The starting design was a helical minibinder of 66 residues, modelled against an ArsR family transcriptional regulator from Rhodothermus marinus. Every structure here was predicted, and every binding outcome was inferred from those predictions rather than measured.

Target sequence: MTARPDNDQPQVAATASCCVPPRLQRLPASEAGHRARQLKALGHPVRLQILHLLAQAGDALCVCDIEAYFELKQPTISHHLRWLKEAGFLAAEVRGTYTYYRLQPEALSGLTGWLQQLTM

Starting binder sequence: GPETRRKIDRLFNQIAAILNKSDYSDETIFEIYAVAERADREGDLETMERLYSAVAAGTFDIEDFQ

Folding the sequences together gives this model.
């Protein structure tokens, strides 16, 4: 008797193909999408520099503080911050008239752990 | 001059406003900002005007902005 009521995980089709590989499994589609969005968000020099600055600060920074380290216009910086936040790497908090950003280190730890599994 | 600088600044902000509401892909948004930042640094009003027109019309193509 198998107790498998829900199957949200993608499975390699067991039906015929030209080559029938060993029984391997793909990542769940949602997890592959999640990791791809994370890697895409990290795939820009400005965003890596923003993460580096926030790690050194150890606390939240506002956009104007972050902008001071770049020769870029504030809308460009705000766009990069939004990408990082939407990928889960930053949290935003409004304090008065300013938005402050801080690292969410669990997103980076999660990605690092997943990448390390590929090397085992 | 000062008037040219003001026009470049205005156009940059108009492009940013369009991009905040757009459904362009992340790659295309990055390409547009790269062109805008270069035109801004160089004081290149002509490129900034061309960029704004393409973005507003939804016809941006990176090949037009080498």
């Amino acid at each position: 008797m198998t107790a498998r009521p829900d199957n949200d995980q993608p499975q390699v089709a067991a039906t015929a193909s030209c080559c029938v590989p060993p029984r391997l499994q793909r990542l769940p589609a949602s997890e592959a999408g999640h990791r791809a969005r994370q890697l895409k968000a990290l795939g820009h020099p400005v965003r890596l520099q923003i993460l580096h600055l926030l790690a050194q600060a150890g606390d939240a920074l506002c956009v104007c503080d972050i902008e001071a380290y770049f020769e870029l216009k504030q809308p460009t910086i705000s766009h990069h911050l939004r990408w990082l936040k939407e990928a889960g790497f930053l949290a935003a908090e409004v304090r008065g008239t300013y938005t402050y950003y801080r690292l969410q280190p669990e997103a980076l730890s999660g990605l690092t752990g997943w990448l390390q599994q590929l090397t085992m | 001059g000062p008037e040219t600088r003001r026009k470049i600044d205005r156009l940059f902000n108009q492009i940013a406003a369009i991009l905040n509401k757009s459904d362009y892909s992340d790659e295309t948004i990055f390409e547009i900002y790269a062109v805008a930042e270069r035109a801004d640094r160089e004081g290149d009003l002509e490129t900034m005007e061309r960029l704004y027109s393409a973005v507003a019309a939804g016809t941006f193509d990176i090949e037009d902005f080498q």

Two binder helices faced the target. On helix 1, Asp9 formed a salt bridge with target Lys73, Phe12 lay against Lys73 and Pro75, and Ala16 touched Pro75, while binder Arg5 placed a like charge near Lys73. On helix 2, Asp26, Ile29 and Phe30 met target Trp83, His79 and His44, respectively. Binder Tyr33 covered target Pro75, Thr76 and His79, and binder Glu37 and Asp40 engaged the loop bearing Lys73. This design was the initial reference, meaning the best design so far, from which each mutant was made and against which it was judged.

## Mutant 1: E37D

E37D was predicted to be harmful. In the reference, binder Glu37 rested against target Leu72 and Thr76 and hydrogen-bonded to Thr76 and the Lys73 backbone. The mutant could not be placed reliably. Aspartate keeps the charge but is one methylene shorter, so reach probably mattered.

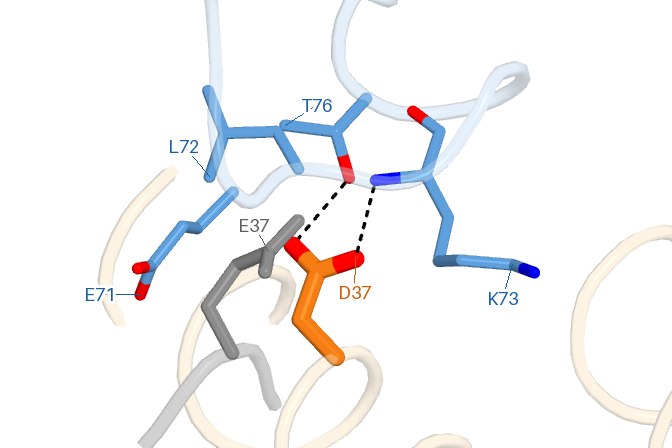
E37D beside target Glu71, Leu72, Lys73 and Thr76, with the old side chain gray, the new one orange and target residues blue. Only one of the repeated predictions is pictured each time, with dashes for its possible hydrogen bonds; the text follows the consensus of the predictions, so the two can differ.

## Mutant 2: L11Y and Y33V

Together, L11Y and Y33V were predicted to be very harmful, leaving the binding mode uncertain. Binder Leu11, on helix 1, had made no consistent target contact, whereas Tyr33 had spanned target Pro75, Thr76 and His79. A small valine would plausibly leave that surface uncovered, although the bulkier residue at position 11 may have contributed.

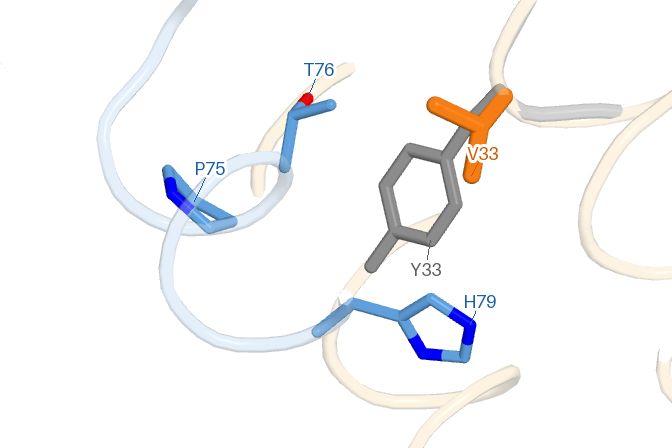
Y33V overlaid on the reference pose, with target Pro75, Thr76 and His79.

## Mutant 3: D40H

The prediction for D40H was strongly harmful. Binder Asp40 had both leaned on target Lys73 and formed a salt bridge with it. Histidine, being mostly neutral, would be a poor charge partner, though no dependable pose was available to confirm this.

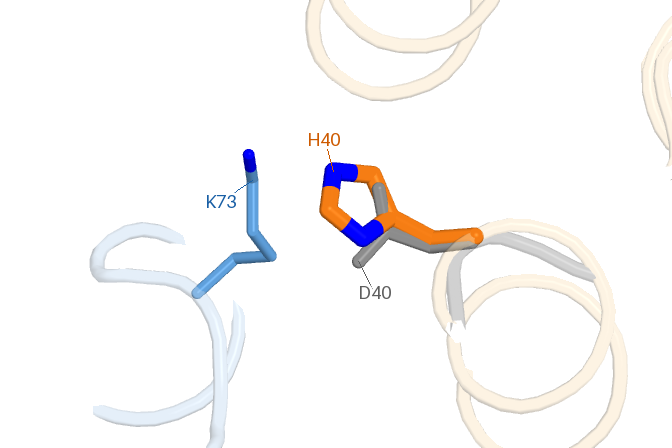
D40H overlaid on the reference pose, with target Lys73.

## Mutant 4: E37S

E37S was predicted to be severely harmful, and the binder had no clear placement. Serine can form hydrogen bonds, but it was probably too short to link target Thr76 and the Lys73 backbone as glutamate had.

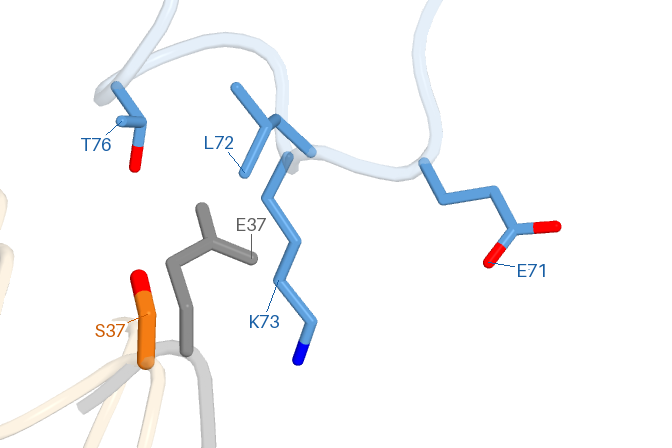
E37S near target Glu71, Leu72, Lys73 and Thr76.

## Mutant 5: F12W and F30W

Combining F12W with F30W was predicted to be very harmful. Binder Phe12 had contacted target Lys73 and Pro75, and binder Phe30 had met target His44. The larger indole rings yielded no trustworthy complex. Crowding was a possible cause, but the pair did not reveal which site was responsible.

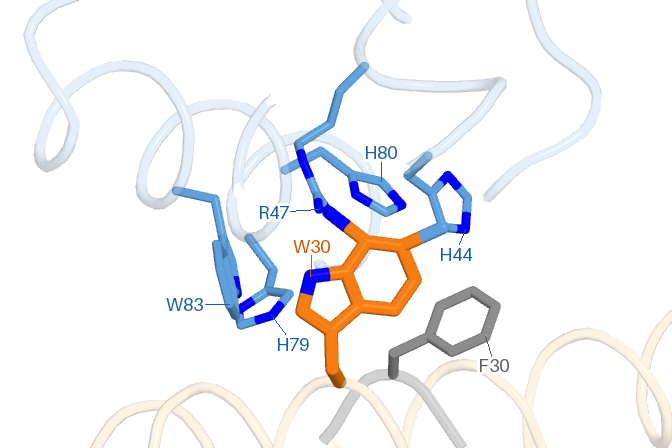
F30W among target His44, Arg47, His79, His80 and Trp83.

## Mutant 6: F12V and D40A

F12V with D40A was predicted to do great harm, and the pose was unresolved. Both original side chains had touched target Lys73. Trimming the ring and removing the carboxylate presumably cost packing and charge pairing around that lysine, in unknown proportions.

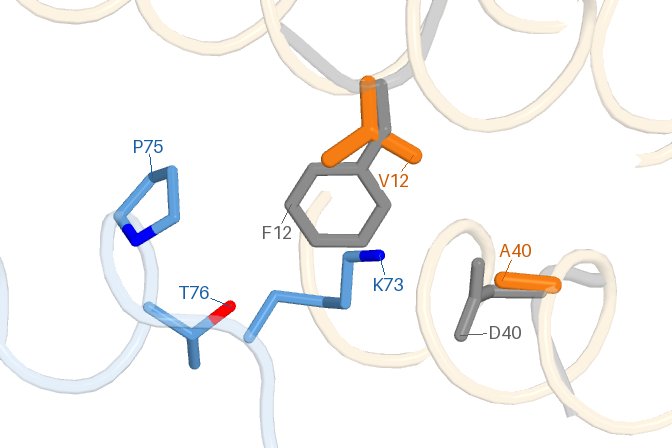
F12V and D40A overlaid on the reference pose, with target Lys73, Pro75 and Thr76.

## Mutant 7: F30K and D40F

The pair F30K and D40F was predicted to be highly harmful. It removed the ring facing target His44 and the acid paired with target Lys73, and no credible arrangement emerged. The new lysine may also have been repelled by nearby target Arg47.

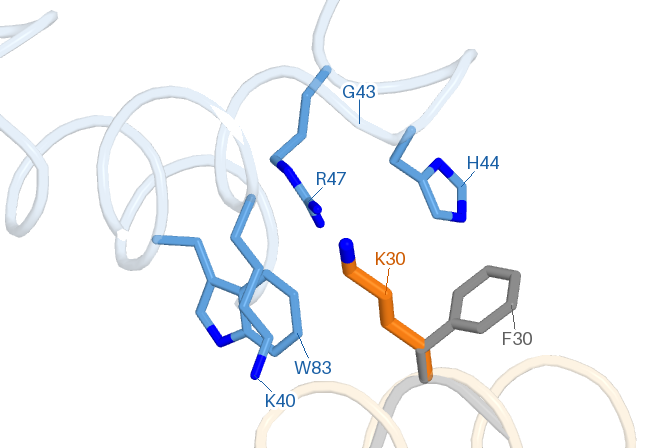
F30K overlaid on the reference pose, with target Lys40, His44, Arg47 and Trp83.

## Mutant 8: E37K

Reversing a charge with E37K was predicted to be very harmful. Binder Glu37 had hydrogen-bonded to target Thr76 and the Lys73 backbone; the new contacts could not be assigned. Lysine cannot accept hydrogen bonds as a carboxylate does, and it would bring positive charge toward Lys73.

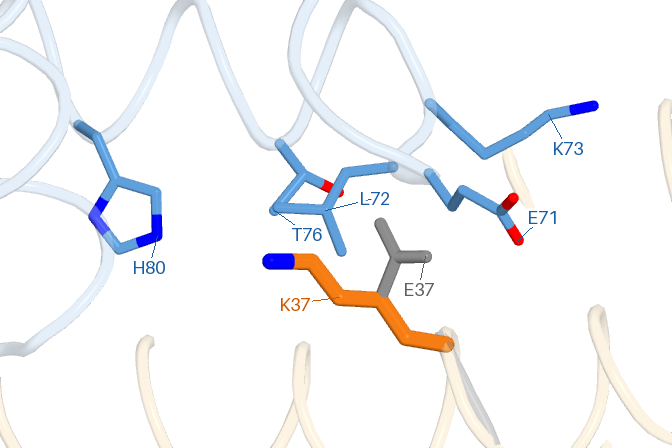
E37K overlaid on the reference pose, with target Glu71, Leu72, Lys73, Thr76 and His80.

## Mutant 9: D26Y and E37W

D26Y and E37W were jointly predicted to be severely harmful. Aromatic rings replaced the acids facing target Trp83 and the Lys73 loop, and the model settled on no reliable pose. Given the single edits at binder position 37, losing that glutamate could have sufficed, leaving the tyrosine's effect unknown.

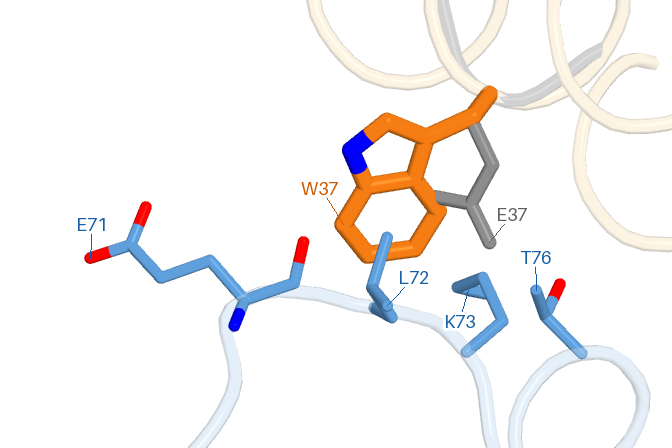
E37W overlaid on the reference pose, with target Glu71, Leu72, Lys73 and Thr76.

## Mutant 10: N13A and D40S

For N13A with D40S, the prediction was strongly harmful, and the interface was poorly defined. Binder Asn13, on helix 1, had only grazed target Pro75. Loss of the salt bridge from binder Asp40 to target Lys73 was therefore the likelier cause, though it was not isolated.

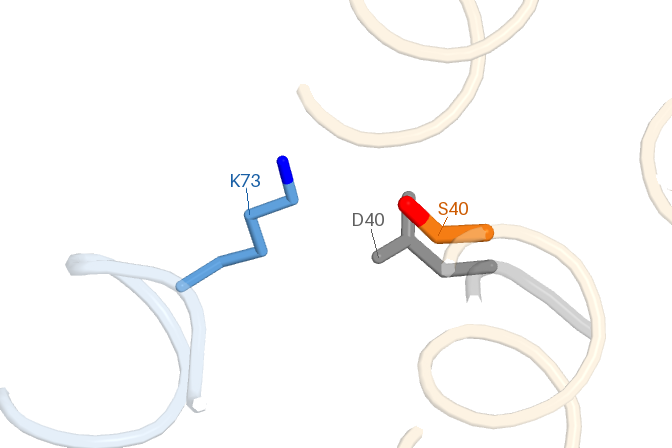
D40S beside target Lys73.

## Mutant 11: A16G and D26Q

A16G plus D26Q was predicted to be very harmful. Binder Ala16 and Asp26 had touched target Pro75 and Trp83, respectively, and the mutant's position was indeterminate. Glycine removes a packing methyl group and tends to loosen helices, but the longer glutamine might also have fitted badly.

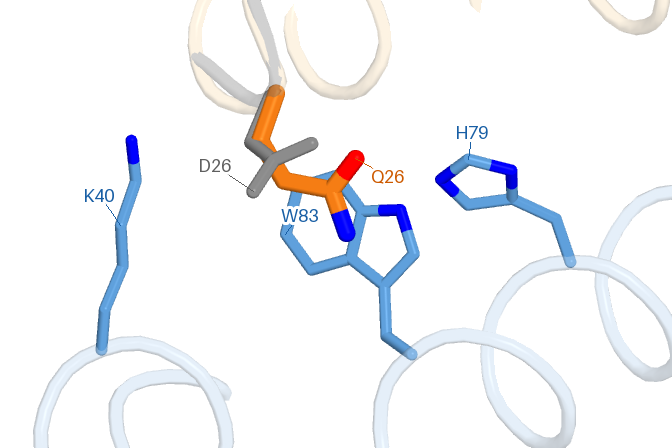
D26Q overlaid on the reference pose, with target Lys40, His79 and Trp83.

## Mutant 12: F12H and N20W

F12H with N20W was predicted to be harmless, leaving the design about level with the reference. Binder His12 kept the contact with target Lys73 but lost Pro75. Further along helix 1, Asn20 had only brushed target Arg82, whereas Trp20 lay against target His79 and Arg82 and made a backbone hydrogen bond to the latter. Gain and loss may have cancelled, and neither edit was kept.

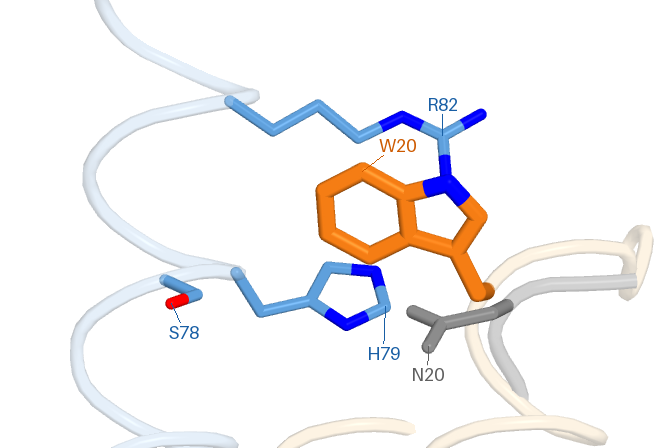
N20W near target Ser78, His79 and Arg82.

## Mutant 13: D26N and R41K

D26N with R41K was predicted to be very helpful, and this mutant became the reference. Binder Asn26 retained the contact with target Trp83, hydrogen-bonded to Glu86, and added packing and a backbone hydrogen bond with His79. A neutral amide plausibly suited the neighbourhood of Glu86 better than an acid did.

Further along helix 2, Lys41 hydrogen-bonded to the backbone of target Glu71, where arginine had made no lasting contact. Binder Glu27 also gained a salt bridge with target Lys40, and both it and binder Phe30 now touched target Trp83. Neither edit alone could be credited with the whole gain.

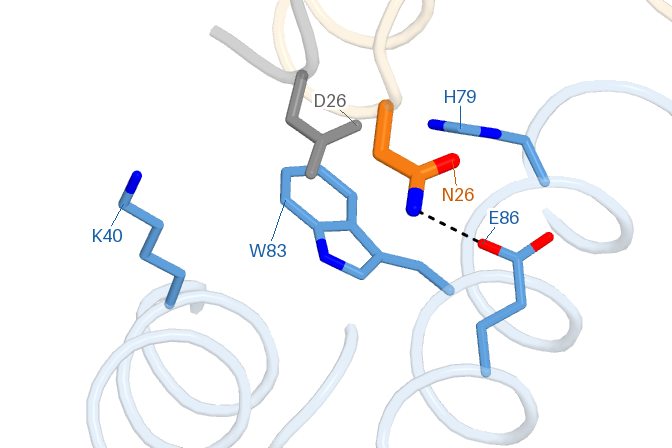
D26N among target Lys40, His79, Trp83 and Glu86.

## Mutant 14: D9N and L19K

Introducing D9N and L19K was predicted to be highly harmful. The salt bridge from binder Asp9 to target Lys73 dwindled to a glancing contact with asparagine, suggesting that the charge mattered. Position 19, on helix 1, had no persistent target contact in either form, although lysine there could have disturbed the binder's own packing.

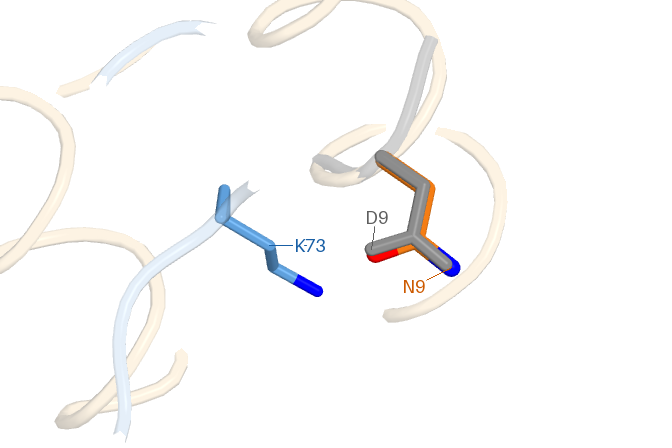
D9N beside target Lys73.

## Mutant 15: K41N

On its own, K41N was predicted to be very harmful. The hydrogen bond to the target Glu71 backbone disappeared, and nothing stable replaced it. Because arginine had also lacked this bond, the site seemed to favor both the reach and the compact amino group of lysine.

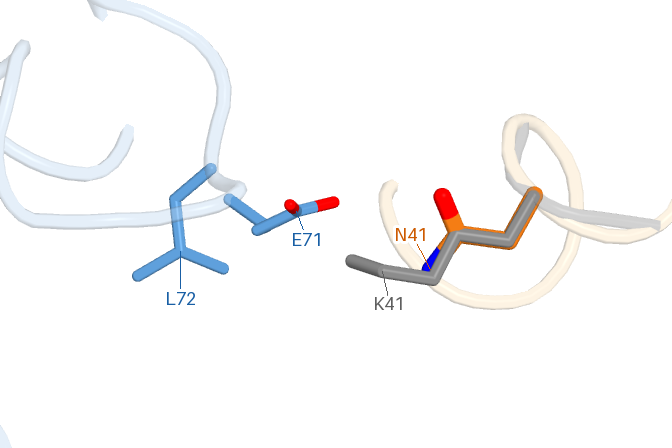
K41N near target Glu71 and Leu72.

## Mutant 16: F30W

F30W was predicted to be helpful and was carried forward. In the reference, binder Phe30 touched target His44, His80 and Trp83; tryptophan kept both histidines and exchanged Trp83 for Thr76. The broader ring may have fitted this surface better. The harm in mutant 5 thus probably arose from F12W or the different background.

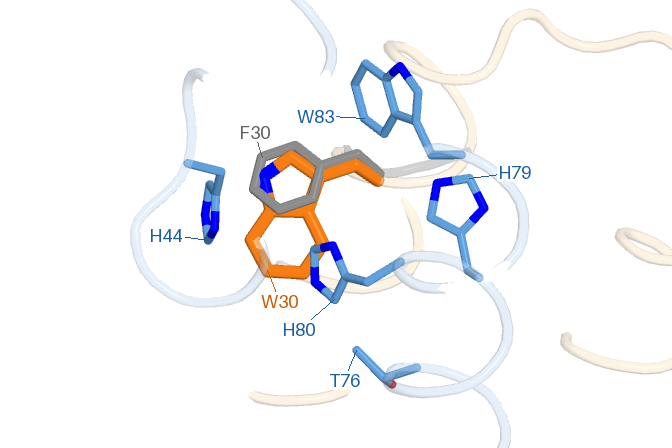
F30W among target His44, Thr76, His79, His80 and Trp83.

## Mutant 17: I29K and W30D

The prediction for I29K with W30D was helpful, and both edits entered the reference. Binder Lys29 lay against target His79, as isoleucine had. Binder Asp30 gave up the ring's contacts with target His44, Thr76 and His80 for a salt bridge with Arg47, a hydrogen bond to His79 and packing against Trp83. Elsewhere, binder Asn26 lost its His79 contacts, and binder Asp40 regained packing against target Lys73. The new polar pairings may have outweighed the lost aromatic surface, but the edits were not tested separately.

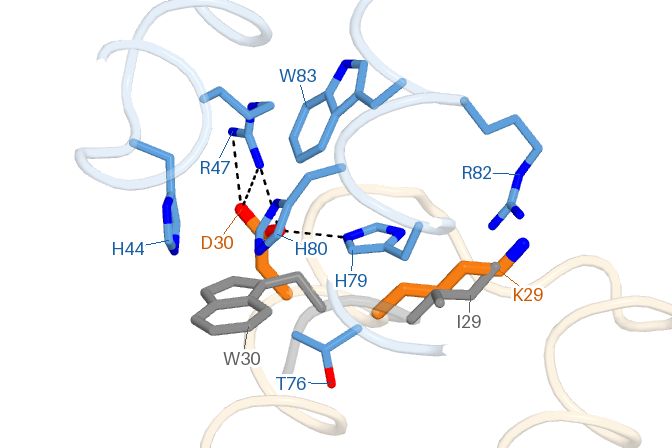
W30D and I29K with nearby target residues, including His44, Arg47, His79 and Trp83.

## Mutant 18: E27M and E37D

E27M combined with E37D was predicted to be severely harmful and gave no convincing complex. Methionine could not preserve the salt bridge from binder Glu27 to target Lys40, while aspartate shortened the side chain that had reached target Thr76 and the Lys73 backbone. E37D had been harmful alone, so the contribution of E27M remained uncertain.

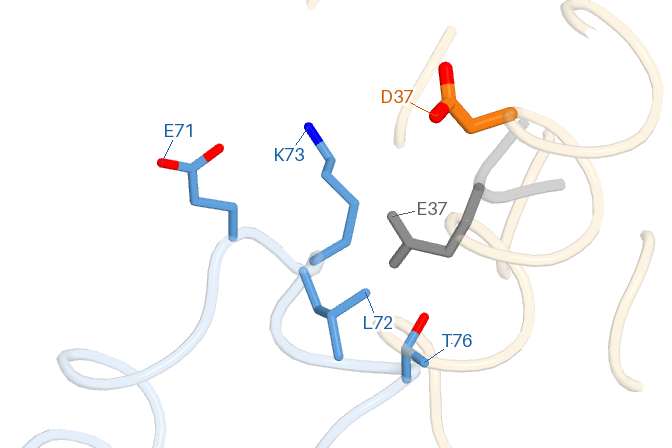
E37D overlaid on the reference pose, with target Glu71, Leu72, Lys73 and Thr76.

## The final design and the target's preferences

Mutant 17 was the best design overall. It carried D26N, I29K, F30D and R41K, had a confidently modelled interface, and was predicted to be far better than the start.

Final binder sequence: GPETRRKIDRLFNQIAAILNKSDYSNETKDEIYAVAERADKEGDLETMERLYSAVAAGTFDIEDFQ

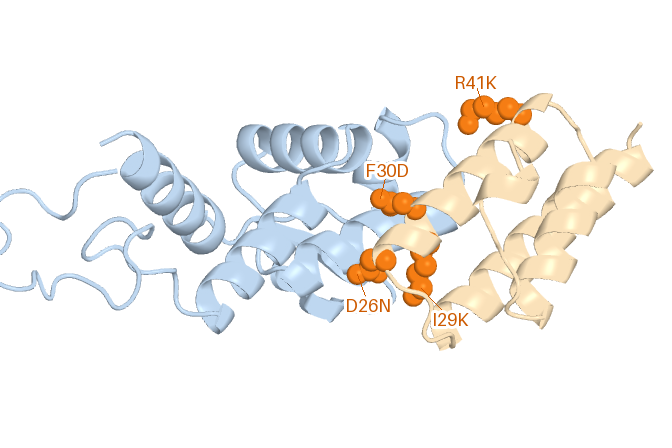
The final complex, with the target pale blue, the binder pale orange and side chains that differ from the start as orange spheres.

Around the target loop from Glu71 to Lys73, the predictions favored glutamate at binder position 37 and lysine at 41, both hydrogen-bonding to the backbone, and aspartates at 9 and 40 beside target Lys73. In the final model Asp9 supplied the salt bridge, while Asp40 only packed. Binder Phe12, Ala16 and Tyr33 covered target Pro75, although the evidence for them, as for Asp9, came from paired edits.

Toward target Lys40, Arg47 and Glu86, the predictions favored complementary polar groups: acids at binder positions 27 and 30 and asparagine at 26. Position 30 also accommodated aromatic rings, and position 29 met target His79 with either isoleucine or lysine. The changes most clearly disfavored were shortening Glu37 or reversing its charge, removing the acid at 40, and replacing Lys41 with a short neutral residue. Shrinking the side chains over target Pro75 also appeared unfavorable, with less certainty.